Researcher: The target is a fibronectin type III domain protein from Archangiaceae: MDNLGPTVAITSPANGSSVFLSTAIQATAADNNAVTQVVFYDGATVIGTDTSAPYSLNWSTLFVSKGQHTLTARATDSAGNVTTSAPVVVTVH

The starting nanobody, numbered sequentially: QVQLQESGGGSVQAGGSLKLSCAASGRTFNIFRMGWFRQAPGQDREFVATIAWLGGTDYADSVKGRFTISRDNAKNTGYLQMNSLKPEDTAVYYCAALRYSDDSQNNYSVYWGQGTQVTVSS

A model of the two together, with the target as the first chain:
């Protein structure tokens, strides 16, 4: 019986950092069952999905307001378990 | 290639309204975001509003409560309803679209329209 959900964390950008133009959002995710996807969020808005490691998104800040944005990554494993990462707050200039 | 065509610009008096349209054609599959930007003479192009495929929106503080972005995904067309217009809103308004490649969401391209003039008289 596999009741453990995946682990997931955003590894870049750093919490509290500033972002100009674009940045790679990078995440690690792991599980006893295969991780099937990582979905990246800005607040409640999906900003991208990656289905294979290494999990990353080339995030353009052209299409976001200036100021603070809260990023999360949500990992799903093959058993359907879902885990959301700790938030990373960035400032878009 | 995606081509964007803006329409709906023009001249109005302060307090008036305009609705801009941005029609996308060409390889329009996987347009993930559409947005509006504006540029007044002698100023940098600034963000106005954006809408994601699933409807999440974001606005510049200067237009919140007055402008509303929307999109019709079946028509590959975005809209910007501009109410309570002020002379400060005078600018060329540009539509932009972000399209993912067909292979993955890690790669995207940004496309720009040619712009439409909005002039707000006091």
């Amino acid at each position: 019986m596999d009741n453990l959900g995946p682990t997931v964390a955003i590894t870049s950008p750093a919490n509290g950092s500033s972002v100009f133009l674009s940045t790679a959002i990078q995440a690690t995710a792991a599980d006893n069952n295969a991780v099937t996807q990582v979905v990246f969020y800005d607040g409640a808005t999906v900003i991208g999905t990656d289905t294979s490691a290494p999990y990353s998104l080339n995030w353009s800040t052209l299409f976001v307001s200036k100021g603070q944005h809260t990023l999360t990554a949500r990992a799903t494993d093959s058993a359907g378990n879902v885990t959301t990462s700790a938030p990373v707050v960035v400032t878009v200039h | 290639q995606v081509q964007l065509q803006e329409s709906g610009g023009g001249s109005v008096q302060a307090g008036g309204s305009l609705k801009l349209s941005c029609a996308a054609s060409g390889r329009t599959f996987n347009i993930f975001r559409m947005g509006w930007f504006r540029q007044a003479p002698g100023q940098d192009r600034e963000f106005v509003a954006t809408i994601a495929w699933l409807g999440g929106t974001d606005y510049a503080d200067s237009v919140k409560g007055r402008f509303t972005i929307s999109r019709d995904n079946a028509k590959n067309t975005g809209y910007l309803q501009m109410n309570s217009l002020k002379p400060e809103d005078t600018a060329v308004y540009y539509c932009a679209a972000l399209r993912y490649s067909d292979d993955s969401q890690n790669n995207y391209s940004v496309y720009w329209g040619q712009g439409t003039q909005v002039t707000v008289s006091s």

Modeller: All structures and outcomes here are model predictions, untested by experiment.

Researcher: The first round is Arg33Val/Tyr108Phe. The binder's Arg33, in CDR1, rests on target Phe63, and Tyr108, in CDR3, on target Asn58 and Ser60. Would you expect this to help engagement?

Modeller: Yes, it should help, and this becomes the baseline. Both new residues keep those contacts, and binder Thr50 gains a hydrogen bond to Phe63's backbone. Shedding a charge beside an aromatic ring may be favorable, though either replacement could be responsible.

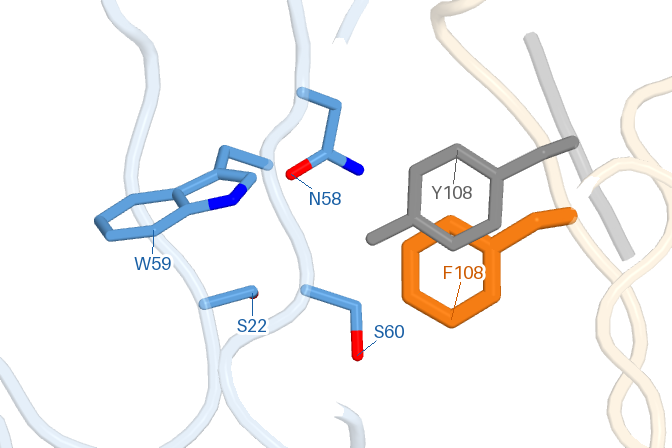
Tyr108Phe near target Asn58 and Ser60, with the old side chain gray, the new orange and the target blue. Only one of the repeated predictions is pictured each time, with dashes for its possible hydrogen bonds; the description keeps to bonds found in a majority of the models.

Researcher: In CDR2, binder Asp58 touches target Val64, hydrogen-bonds to Ser65 and lies near the like-charged Asp42. CDR3's Leu98 contacts target Phe63. What does Asp58Leu/Leu98Tyr do?

Modeller: It severely impairs predicted binding, leaving no reliable pose. Leucine cannot make aspartate's hydrogen bonds, and tyrosine may crowd Phe63.

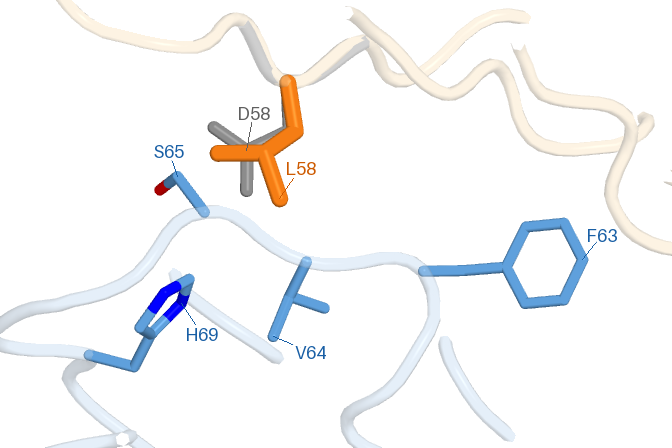
Asp58Leu overlaid on the baseline pose, near target Val64 and Ser65.

Researcher: CDR2's Thr50 touches target Phe63 and bonds to its backbone, while CDR3's Tyr100 bonds to target Asn58's backbone. Thr50Leu/Tyr100Val: keep, cut or indifferent?

Modeller: Cut; predicted binding worsens sharply, and the placement is uncertain. Both replacements remove a hydroxyl, probably costing hydrogen bonds to the target's backbone.

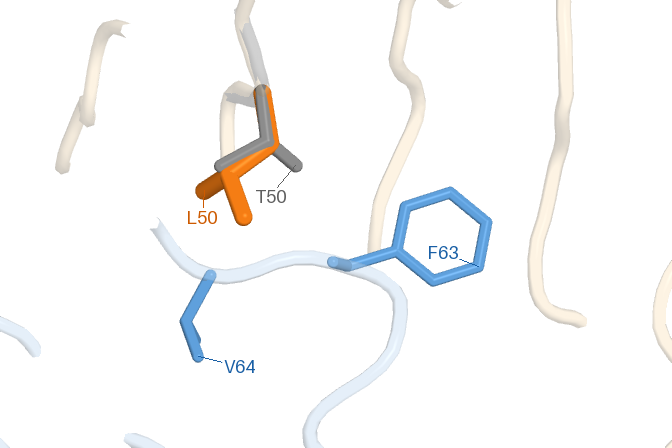
Thr50Leu overlaid on the baseline pose, near target Phe63 and Val64.

Researcher: CDR2's Gly56 grazes target Thr45, and Leu98 meets target Phe63. Is Gly56Arg/Leu98Pro worse than the baseline?

Modeller: Yes, far worse by prediction, with no dependable pose. Proline may distort CDR3, or arginine may not fit where glycine sits.

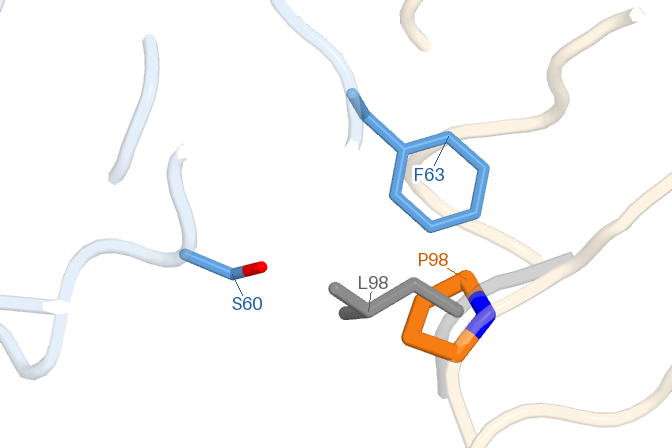
Leu98Pro overlaid on the baseline pose, near target Ser60 and Phe63.

Researcher: Does Thr50Pro/Tyr100Asp, at the residues bonding to the backbone of target Phe63 and Asn58, bind more tightly?

Modeller: No; modelled binding is much weaker and the pose unresolved. Proline offers no hydrogen-bond donor, and aspartate lacks tyrosine's reach, so both links are probably lost.

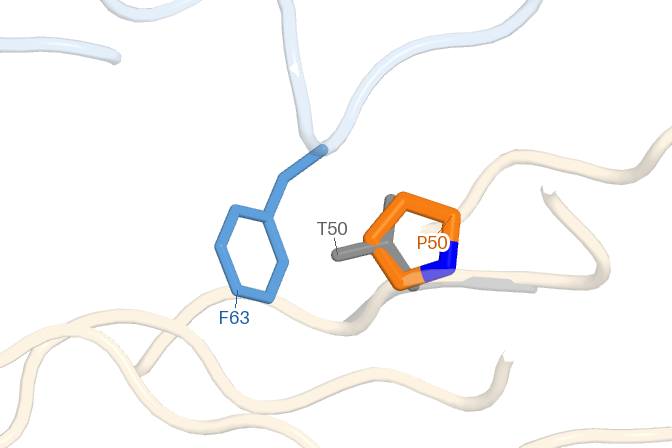
Thr50Pro overlaid on the baseline pose, near target Phe63.

Researcher: Ala52, in CDR2, brushes target Thr45, and Leu98 lies against target Phe63. Should Ala52Gly/Leu98His help?

Modeller: No, it should greatly hinder engagement, and no clear pose emerges. Polar histidine may suit Phe63 poorly, while glycine could loosen CDR2.

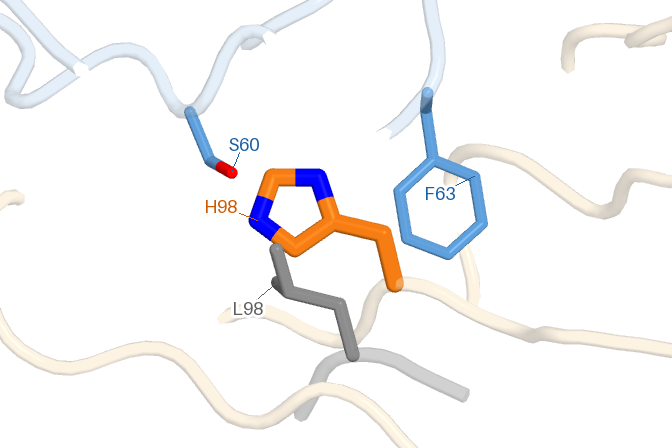
Leu98His near target Ser60 and Phe63.

Researcher: In CDR3, Asn106's backbone bonds to target Asn58, and Val110 touches target Leu62 and Phe63. Explain what Asn106Met/Val110Ile does.

Modeller: It enhances predicted binding and becomes the baseline. Met106 keeps the backbone bond and adds packing along target Ser56, Leu57 and Asn58, while Ile110 retains valine's partners. Binder Gln105 gains a bond to Ser56's backbone, and binder Asp58's close approach to target Asp42 disappears in this model. Fuller nonpolar packing plausibly explains the gain.

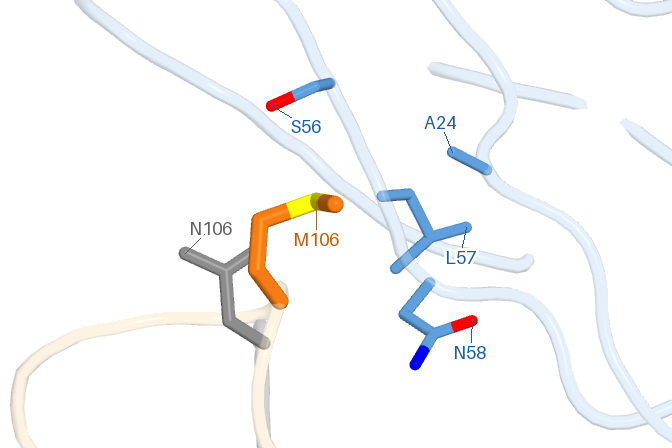
Asn106Met near target Ser56, Leu57 and Asn58.

Researcher: Leu98 contacts target Phe63, and Tyr100 now rests on target Leu57 besides bonding to Asn58. Your call on Leu98Arg/Tyr100Gly?

Modeller: Cut; computed binding falls steeply, without a credible pose. Arginine brings charge to a nonpolar contact and glycine removes the whole ring. Either could be enough.

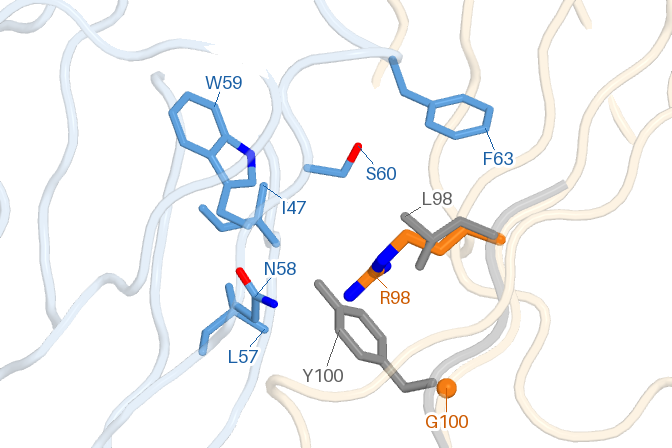
Leu98Arg/Tyr100Gly overlaid on the baseline pose, near target Leu57, Asn58 and Phe63.

Researcher: CDR3's Gln105 bonds to the backbone of target Thr49, Ser56 and Asn58 and touches Leu57. Leu98 touches target Phe63. Is Leu98Ile/Gln105Asn worse?

Modeller: Yes, it is predicted to be much worse, with no settled pose. Both changes are conservative, so shape may matter: isoleucine branches earlier than leucine, and asparagine repositions the amide.

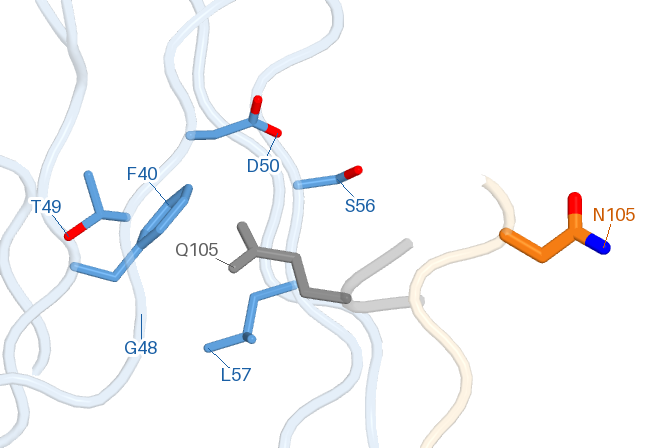
Gln105Asn overlaid on the baseline pose, near target Thr49, Ser56 and Leu57.

Researcher: CDR3's Ala96 and Leu98 both meet target Phe63. Does Ala96Phe/Leu98Asp bind more tightly?

Modeller: No; expected binding is far weaker, and the binder cannot be placed reliably. A bulky ring may take Phe63's space, and burying a carboxylate there would be costly.

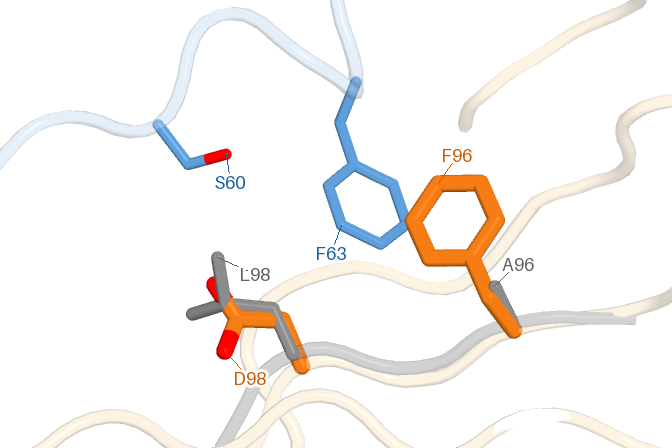
Ala96Phe/Leu98Asp overlaid on the baseline pose, near target Ser60 and Phe63.

Researcher: CDR3's Ser101 has no lasting target contact, while Gln105 engages target Thr49, Ser56, Leu57 and Asn58. Would you expect Ser101Asp/Gln105Thr to help?

Modeller: Yes, it should, and it becomes the baseline. Thr105 gives up the Thr49 bond, keeps the other contacts and adds packing on target Asp50. Its branched shape may favor backbone pairing with the target strand. Asp101 makes no stable contact but could act indirectly.

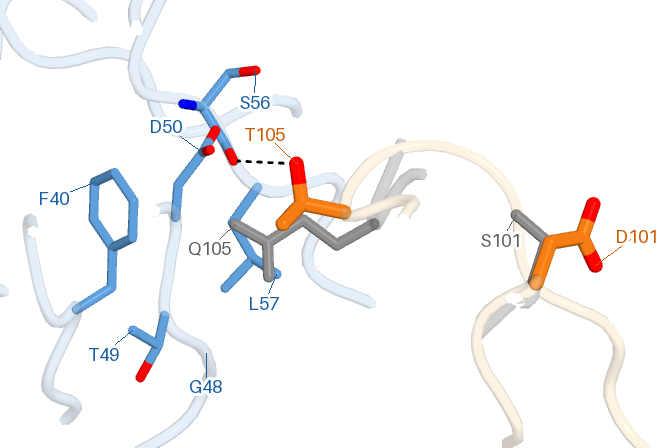
Ser101Asp/Gln105Thr near target Thr49, Asp50, Ser56 and Leu57.

Researcher: CDR1's Phe32 rests on target Ile47, and Thr105 engages target Asp50 and Ser56 through Asn58. What does Phe32Leu/Thr105Lys do?

Modeller: It strongly impairs predicted binding. Leu32 loses Ile47, and Lys105 keeps Leu57 and Asn58 but loses Asp50 and Ser56. The opposite charges yield no salt bridge, and the lost contacts probably explain the drop.

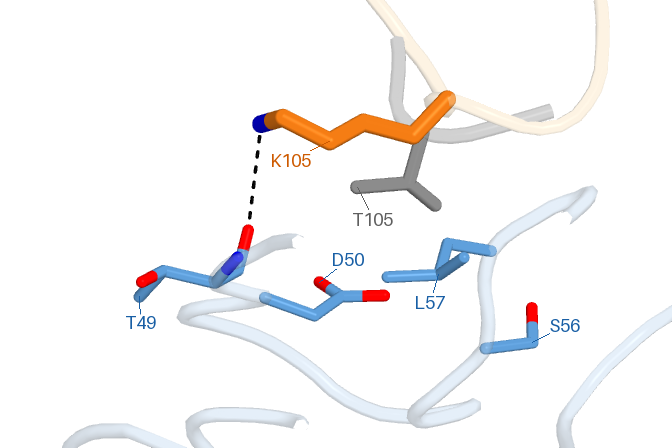
Thr105Lys near target Asp50, Ser56 and Leu57.

Researcher: Thr50 and Leu98 both touch target Phe63, and Thr50 bonds to its backbone. Keep or cut Thr50Ile/Leu98Asp?

Modeller: Cut; modelled binding is far poorer, with no trustworthy pose. Isoleucine retains threonine's branching without its hydroxyl, but the charge at 98 could equally be responsible.

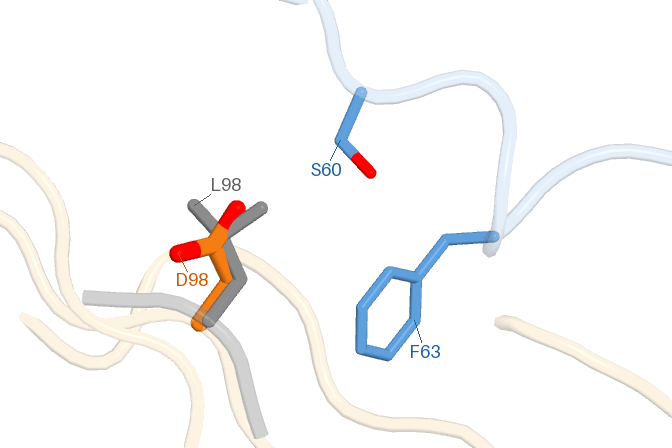
Leu98Asp overlaid on the baseline pose, near target Ser60 and Phe63.

Researcher: Binder Asp58 bonds to target Ser65 and is again near Asp42. Thr105 sits against target Asp50 and Leu57. Is Asp58Leu/Thr105Ser worse?

Modeller: Yes, much worse by prediction, and the pose is indeterminate. Serine lacks threonine's methyl group. Asp58Leu has now appeared in two steep losses, suggesting that the Ser65 bonds outweigh any repulsion.

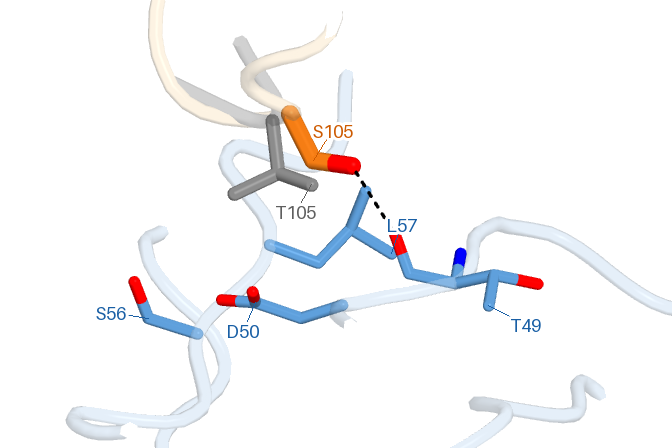
Thr105Ser near target Asp50, Ser56 and Leu57.

Researcher: Phe32 contacts target Ile47, and CDR3's Ala97 only skims target Phe63. Does Phe32Asn/Ala97Val bind more tightly?

Modeller: Yes, it is predicted to, and it becomes the baseline. Asn32 trades packing for a hydrogen bond to Ile47's backbone, which leucine's side chain could not offer. Val97 remains marginal to Phe63, though it might steady CDR3.

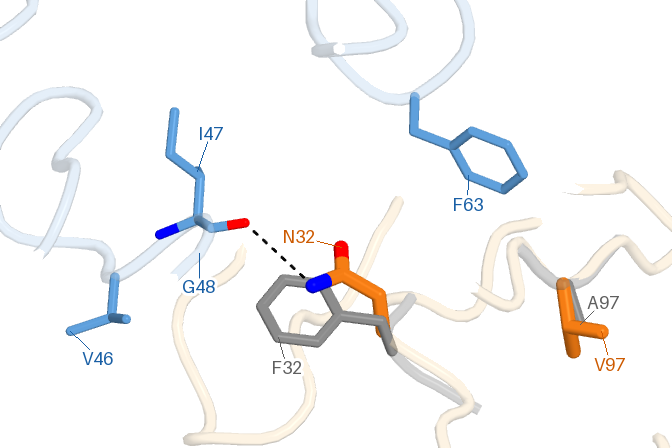
Phe32Asn/Ala97Val near target Ile47 and Phe63.

Researcher: Leu98 touches target Phe63, and Phe108 covers target Ser22, Asn58 and Ser60. Should Leu98Pro/Phe108Asp help?

Modeller: No, it should badly hinder engagement, leaving the placement unclear. Aspartate cannot supply the ring's broad surface, and proline may again disturb CDR3.

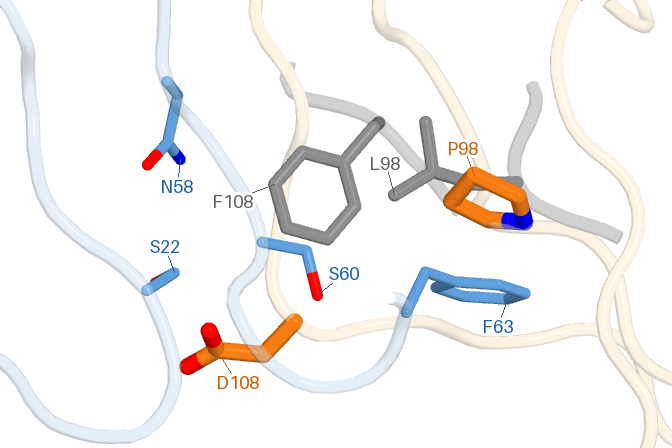
Leu98Pro/Phe108Asp overlaid on the baseline pose, near target Ser22, Asn58, Ser60 and Phe63.

Researcher: Which design is best overall?

Modeller: The one carrying Phe32Asn/Arg33Val/Ala97Val/Ser101Asp/Gln105Thr/Asn106Met/Tyr108Phe/Val110Ile. It has a confidently modelled interface and is predicted to bind far better than the start.

Its sequence: QVQLQESGGGSVQAGGSLKLSCAASGRTFNINVMGWFRQAPGQDREFVATIAWLGGTDYADSVKGRFTISRDNAKNTGYLQMNSLKPEDTAVYYCAVLRYDDDSTMNFSIYWGQGTQVTVSS

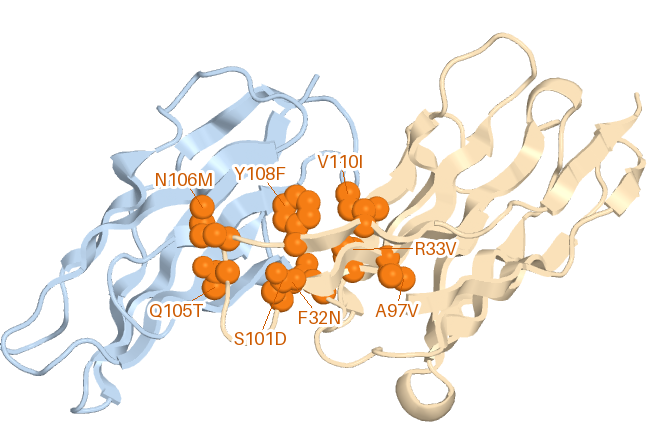
The final complex, with the target pale blue, the binder pale orange and the changed side chains as orange spheres.

Researcher: What does this target want from a binder?

Modeller: The predictions favor a nonpolar cradle for the target's Leu62–Phe63 loop, made of binder Val33, Ala96, Leu98 and Ile110, with framework Phe37, Phe47 and Trp112. Beside it, they favor short polar side chains: Thr50 for Phe63's backbone and Asp58 for Ser65.

Along the target's Ser56–Ser60 strand, they favor backbone bonding backed by packing, with aromatic rings at binder 100 and 108, threonine at 105 and methionine at 106. Binder Asn32 adds a bond to target Ile47.

They argue against charge or extra bulk around Phe63, against removing the hydrogen-bonding groups at binder 50, 58 and 100, and against replacing Leu98, since every variant changing it fares much worse. All replacements come in pairs, so these single-position preferences remain inferences.